# Editing a nanobody against S-adenosylmethionine decarboxylase

Target sequence: MVIHETNQISNGVKKIYGKELILDLFECDPKIIRSKKKILEYSNKICNLIKMKKYGKPICERFGFGKDLTAGFSLVQLIESSLVSGHFSELWNQAFIDIFSCKLFDEKMATNFTKKFFKAKKIKNRVLIR

Starting nanobody: QLQLVESGGGLVQAGGSLRLSCTASGSTAAMGWFRQGPGKEREFVASIYWSSGSTYYADSVKGRFTISRDNAKNTLYLQMNSLKSEDTAVYYCAASEEYVGGGHFDHWGKGTRVTVSS

Predicted structure:
């Protein structure tokens, strides 16, 4: 007698590995995006907002000199589920921020907080499911 | 298709002034001026966000050059004062139809030559 076991497959629901929130900010406040102190403050506050545990000290260093159109600070903050990174362009007062996490987070809340923090007049956001 | 037409270039004595114009055939989100001197790479001069009027300048021209726009005429201006021999270059008008990352203009004029004699 052969007993057939039915393997149950989830009804097409595919688990996601994580989400990447990509933020392009335009016409930011220069006093904020050109300040290492403020960028580090953002790093701490955004991680708290999205409930991500930081791993180690953030890296925040200024790059680009002279005629470099992309001069400004770069930020990397490791989190236990991935990272927050960004580049803060001084010439045009723009910020380009990536938030990647394997844990759930509220992309709309992160977007709204980030726009408000840098006082950007315009923001583009994109979400990639990984 | 967006077209950009520059005018106003010419020969000018050091210490003098010159005003460049650039007329756009359609709407833009940002416009700017770049220049390329003899044997040099093209470099940023100034830009403006069209709607807000926010302006940005290269350090080499701050205090001497003024970028402005006339919304009604779709025209960008560059007022160049206290000109120096190192300002000699072909000046290019550039535009972007949408907000994009800095330094990435999609449309370029053919340029207008500025020569500053000593």
């Amino acid at each position: 007698m052969v007993i057939h076991e039915t393997n149950q497959i989830s009804n097409g629901v595919k688990k996601i590995y994580g989400k990447e929130l990509i933020l392009d900010l335009f016409e930011c406040d220069p006093k904020i995006i050109r300040s290492k102190k403020k960028i580090l403050e953002y790093s701490n506050k955004i991680c708290n907002l999205i409930k991500m545990k930081k791993y180690g000290k953030p890296i925040c260093e200024r790059f680009g000199f002279g005629k470099d159109l992309t001069a400004g600070f770069s930020l990397v903050q490791l989190i236990e589920s991935s990272l927050v990174s960004g580049h803060f362009s001084e010439l045009w007062n723009q910020a380009f921020i990536d938030i990647f996490s394997c844990k759930l987070f509220d992309e709309k809340m992160a977007t709204n907080f980030t726009k408000k923090f840098f006082k950007a007049k315009k923001i583009k956001n994109r979400v990639l499911i990984r | 298709q967006l077209q950009l037409v520059e005018s106003g270039g010419g020969l000018v004595q050091a210490g003098g002034s010159l005003r460049l114009s650039c007329t756009a055939s359609g709407s833009t989100a940002a416009m700017g001026w770049f220049r390329q001197g003899p044997g040099k790479e093209r470099e940023f001069v100034a830009s403006i966000y069209w709607s807000s009027g926010s302006t940005y300048y290269a350090d080499s021209v701050k205090g001497r050059f003024t970028i402005s726009r006339d919304n009604a005429k779709n025209t960008l201006y560059l007022q160049m004062n206290s000109l120096k021999s190192e300002d000699t270059a072909v000046y290019y008008c550039a535009a972007s139809e949408e907000y994009v990352g800095g330094g990435h203009f999609d449309h370029w004029g053919k340029g207008t030559r500025v020569t500053v004699s000593s």

The target is S-adenosylmethionine decarboxylase from the Patescibacteria group. Its site combines strand residues F26, N93, Q94, F96, K121, K122 and K124 with loop residues E27, G66, K67, L69, L91 and W92. The nanobody meets it with framework residue F44 and the regions around two binding loops, CDR2 and CDR3. Numbering is sequential along each chain and follows no antibody scheme.

Nothing here is measured: the structures are computed, and every verdict on binding comes from a predicted interface score. Each design edits the template, the best sequence so far. Target residues are always marked as such, and all others are the nanobody's.

## Y49N

In CDR2, Y49 lies against target E27 and hydrogen-bonds to target Q94. Can the smaller asparagine stand in?

Result: The design comes out behind in the prediction, with no reliable placement on the target. Asparagine can hydrogen-bond, but probably lacks tyrosine's reach and packing surface.

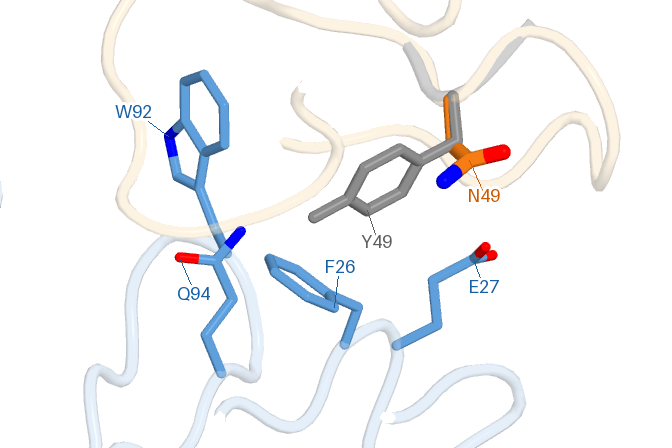
Y49N near target F26, E27, W92 and Q94, with the old side chain gray, the new one orange and target residues blue. Throughout, dashed lines are the polar contacts of just the one model drawn; a bond that most other predictions lack is treated as absent in the text.

## G102L + F105Y

In CDR3, G102 makes a backbone hydrogen bond to target Q94, while F105 has no lasting contact. What happens when both grow?

Result: The pair is predicted to be damaging, and the binding geometry is uncertain. Leucine may crowd the backbone's approach to target Q94, though neither edit is isolated.

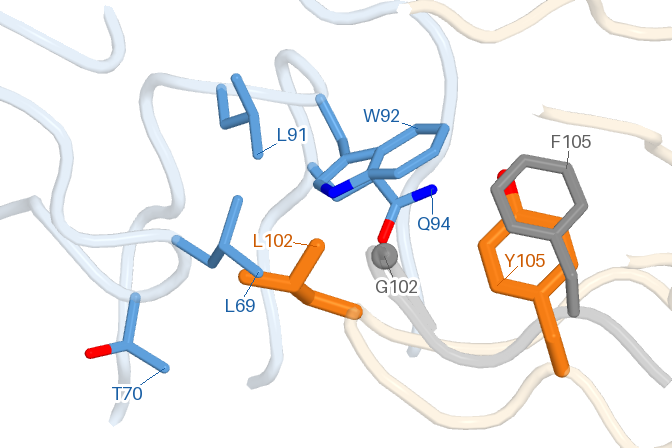
G102L + F105Y beside target L69, L91, W92 and Q94.

## Y99D + G103F

CDR3's Y99 rests on target F26 and K122, hydrogen-bonds to target E27 and makes a backbone bond to target K124. G103 grazes target W92. Do an acid near the lysines and a ring near the tryptophan help?

Result: By the score, this design is inferior, and no dependable complex emerges. Aspartate gives up the ring and may repel target E27, although G103F could contribute.

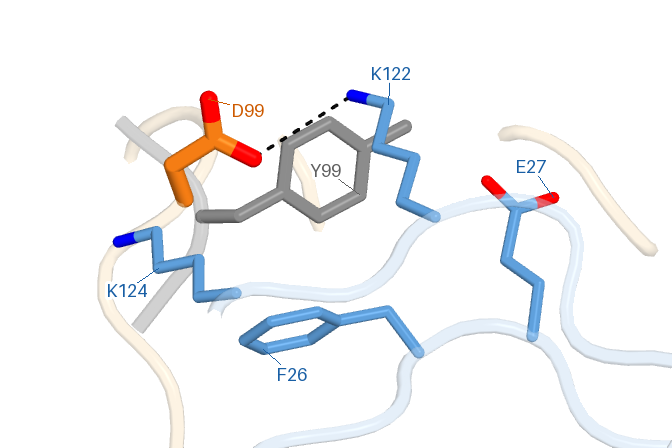
Y99D among target F26, E27, K122 and K124.

## Y99E + G102V

Glutamate is a longer acid for Y99's spot by target F26 and K122, and valine adds a branch where G102 bonds to target Q94. How do they fare?

Result: They fall behind the template in the prediction, without a trustworthy pose. The missing ring, crowding at 102, or both could be responsible.

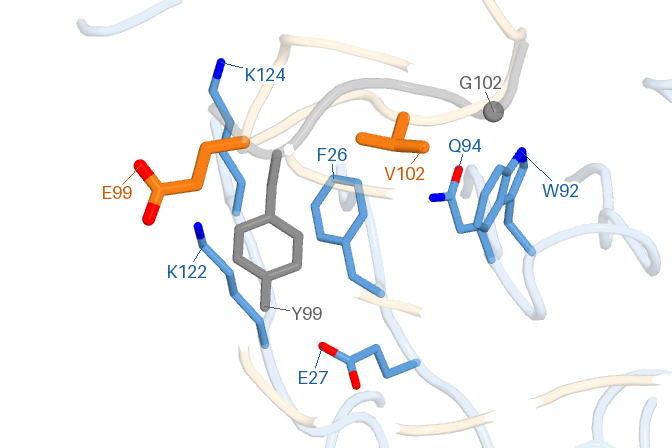
Y99E + G102V with target F26, E27, Q94 and K122.

## G103I

G103 only brushes target W92. Does a hydrophobic isoleucine make more of that neighbor?

Result: The edit is predicted to be tolerated, scoring about the same, so the template stays. I103 does pack against target W92, but the added contact brings no clear gain.

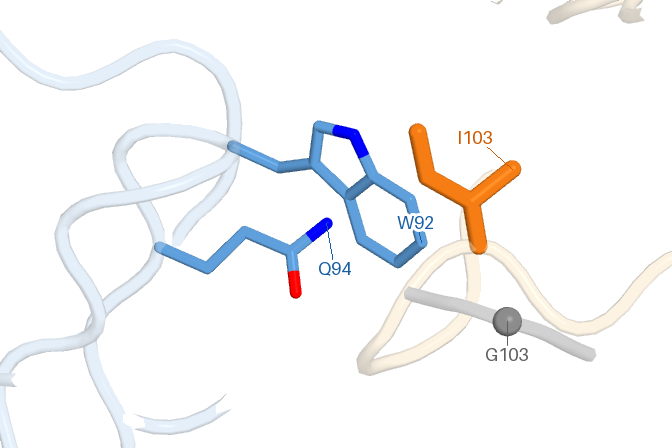
G103I next to target W92 and Q94.

## G102R

Can a long, positive arginine replace G102 at its backbone bond to target Q94?

Result: Arginine is inferior by the score, and the nanobody's position is unresolved. As with the leucine and valine designs, a plausible reading is that this spot needs glycine's small size or flexibility.

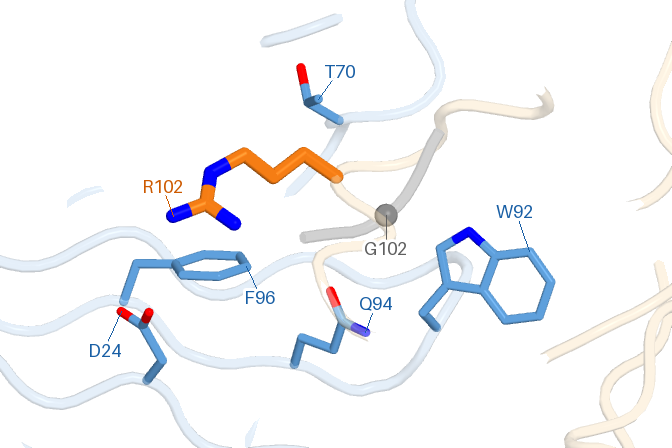
G102R amid target D24, T70, W92, Q94 and F96.

## S52D + F105W

S52 in CDR2 hydrogen-bonds to target E27, and F105 has no regular partner on the target. What do aspartate and tryptophan bring?

Result: The prediction puts this design behind and cannot place it with confidence. An acid facing target E27 suggests charge repulsion, though the tryptophan may also matter.

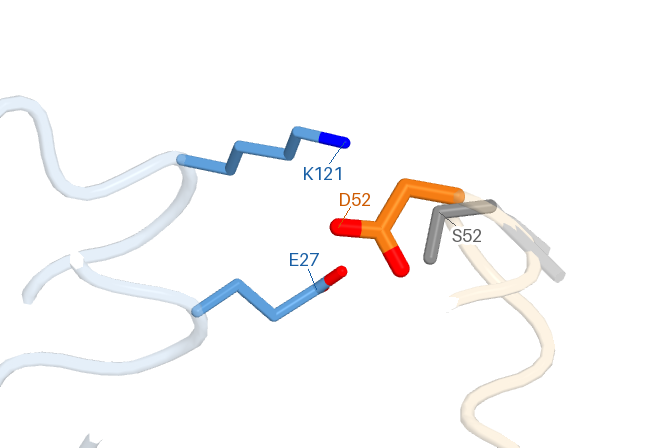
S52D near target E27 and K121.

## Y99W + G102L

Tryptophan keeps an aromatic ring where Y99 meets target F26 and K122, while leucine replaces G102 by target Q94. Does this combination suit the site?

Result: It is predicted to be damaging, with no convincing pose. Losing G102 could be explanation enough, so tryptophan's own effect is unknown.

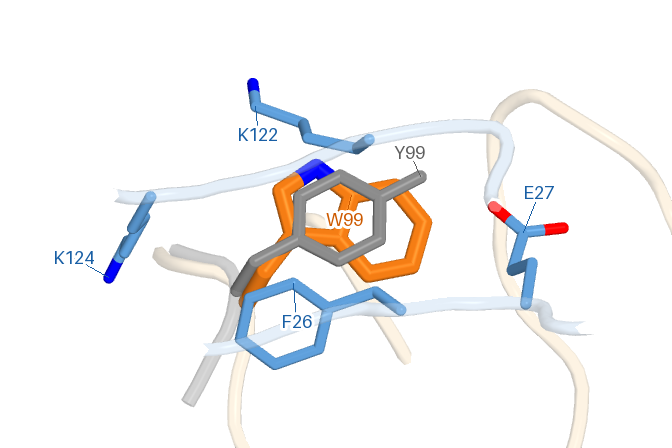
Y99W beside target F26, E27, K122 and K124.

## Y56Q

At the far edge of CDR2, Y56 leans on target W92 and N93. What if a slimmer, flexible glutamine takes over?

Result: The design comes out far ahead in the prediction and becomes the template. Q56 sits against target L91, Y49 gains a hydrogen bond to the backbone of target W92, and Y99 now also packs against target E27. S54 loses its bond to target E27. Removing the ring probably lets the nanobody settle into a better overall fit.

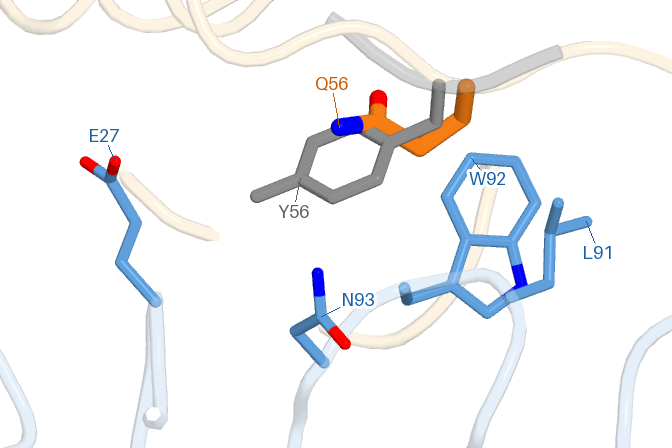
Y56Q with target E27, L91, W92 and N93.

## S51K + H104Q

In this template, CDR2's S51 hydrogen-bonds to target K121, and CDR3's H104 makes no persistent contact. How do lysine and glutamine compare?

Result: The pair is superior by the score, and both edits carry forward. Neither new residue touches the target steadily, and the bond to target K121 is gone, so the contacts do not explain the gain.

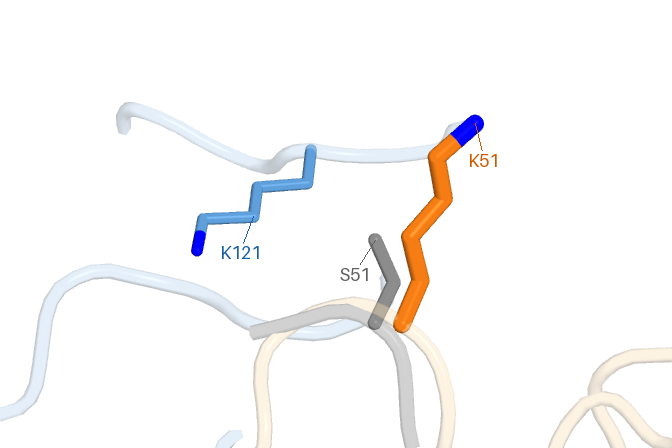
S51K and target K121.

## Q56Y + V100R

Q56 rests against target L91, and CDR3's V100 makes a backbone bond to target Q94. What follows from restoring tyrosine and adding arginine?

Result: This design lands far behind in the prediction. Y56 returns to target W92 and N93, and the contacts that Y49 and Y99 gained with Y56Q vanish. R100 merely skims target F26 and Q94, without the backbone bond. Both edits plausibly share the cost.

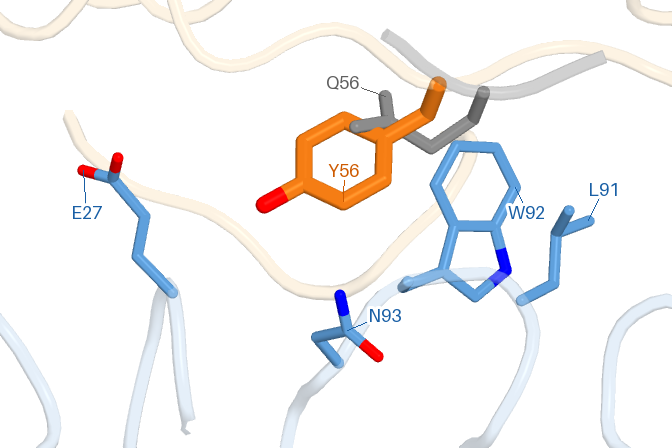
Q56Y near target E27, L91, W92 and N93.

## Q56Y + G101M

Tyrosine again replaces Q56 at target L91, now with methionine for CDR3's G101, which lightly touches target F26, Q94 and F96. Can methionine use those aromatic neighbors?

Result: The combination is predicted to be severely damaging, and its pose is uncertain. The reversal at 56 is a likely cause, leaving methionine's share unclear.

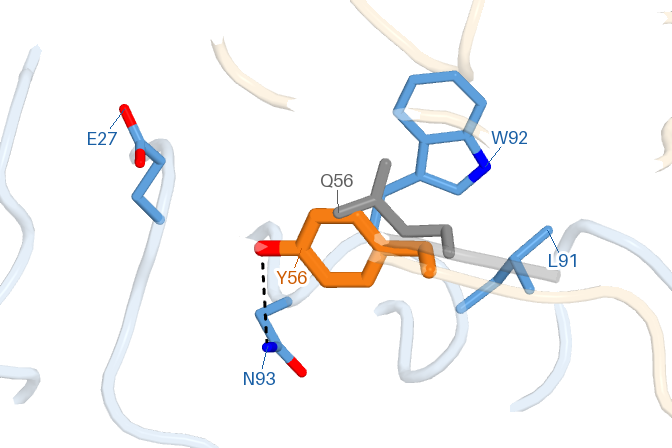
Q56Y alongside target E27, L91, W92 and N93.

## S54T + G101P

S54 now only brushes target E27, as G101 does target F26, Q94 and F96. What do threonine and a rigid proline change?

Result: Together they are predicted to be advantageous, and both join the template. T54 makes glancing contact with target E27 and N93, while P101 nestles against target F96. Proline often pairs well with aromatic rings and may steady the loop, but the credit cannot be divided.

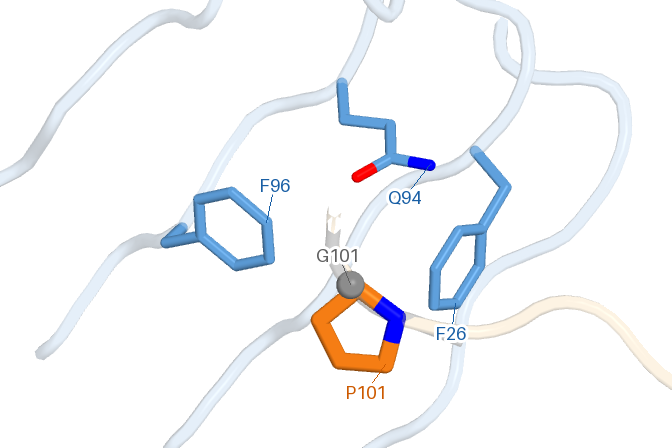
G101P beside target F26, Q94 and F96.

## V100F

V100 holds target Q94 through a backbone hydrogen bond. Is there room for phenylalanine?

Result: The design is far inferior by the score. The backbone bond survives, so the contacts leave the drop unexplained. Excess bulk is one possibility, consistent with the V100R design.

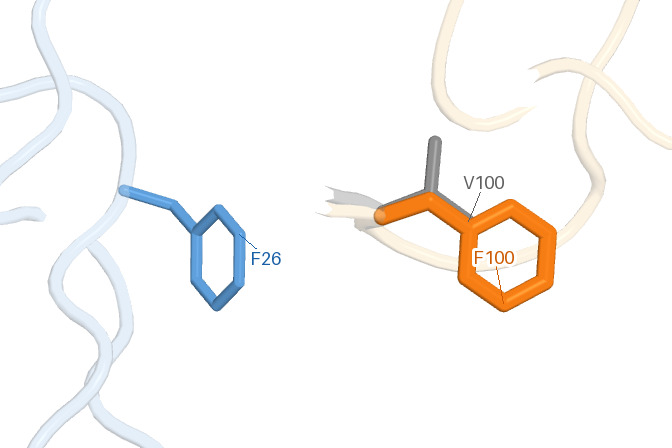
V100F next to target F26.

## S52Q + P101L

S52 bonds to target E27, and P101 lies on target F96. Can glutamine and leucine, larger but similar in polarity, fill those roles?

Result: They come out far behind in the prediction, with no credible arrangement on the target. Glutamine may be too long for serine's place, or leucine may sacrifice a loop shape that proline supports.

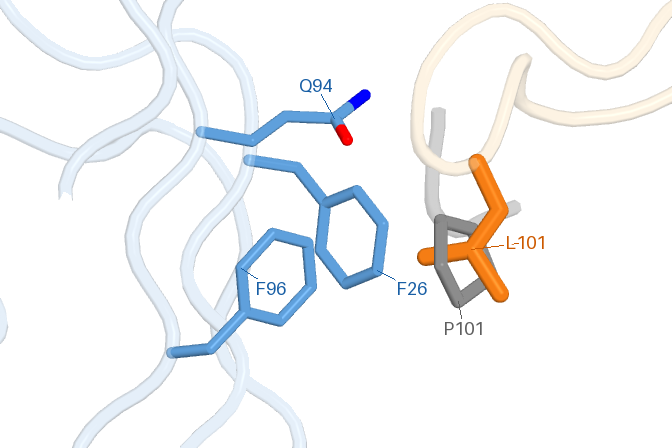
P101L with target F26, Q94 and F96.

## S51K + S54T + Y56Q + G101P + H104Q

The best design carries these edits. It is far superior to the start by the score, and its interface is predicted with confidence.

Final sequence: QLQLVESGGGLVQAGGSLRLSCTASGSTAAMGWFRQGPGKEREFVASIYWKSGTTQYADSVKGRFTISRDNAKNTLYLQMNSLKSEDTAVYYCAASEEYVPGGQFDHWGKGTRVTVSS

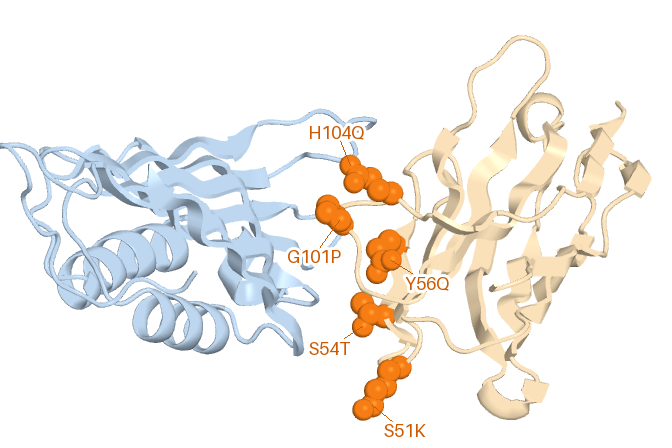
The final complex, with the target pale blue, the nanobody pale orange and side chains that differ from the start as orange spheres.

The predictions favor an interface built on aromatic residues. F44, never edited, covers target L69, L91 and W92. Y49 links target E27, W92 and Q94, and Y99 spans target F26, E27, K122 and K124.

Around them, the predictions prefer compact side chains: a small hydrogen-bond donor at 52 for target E27, and valine at 100 and glycine at 102 for the backbone bonds to target Q94. Glutamine at 56, against target L91, gives the clearest predicted gain. Proline at 101, against target F96, is favored in company with T54, as is the pair K51 and Q104.

The clearest things to avoid, by the score, are tyrosine at 56, shortening Y49 to asparagine, and bulk at 100 or 102. Acids at 52 or 99, close to target E27, also look unfavorable, though that evidence comes only from paired edits.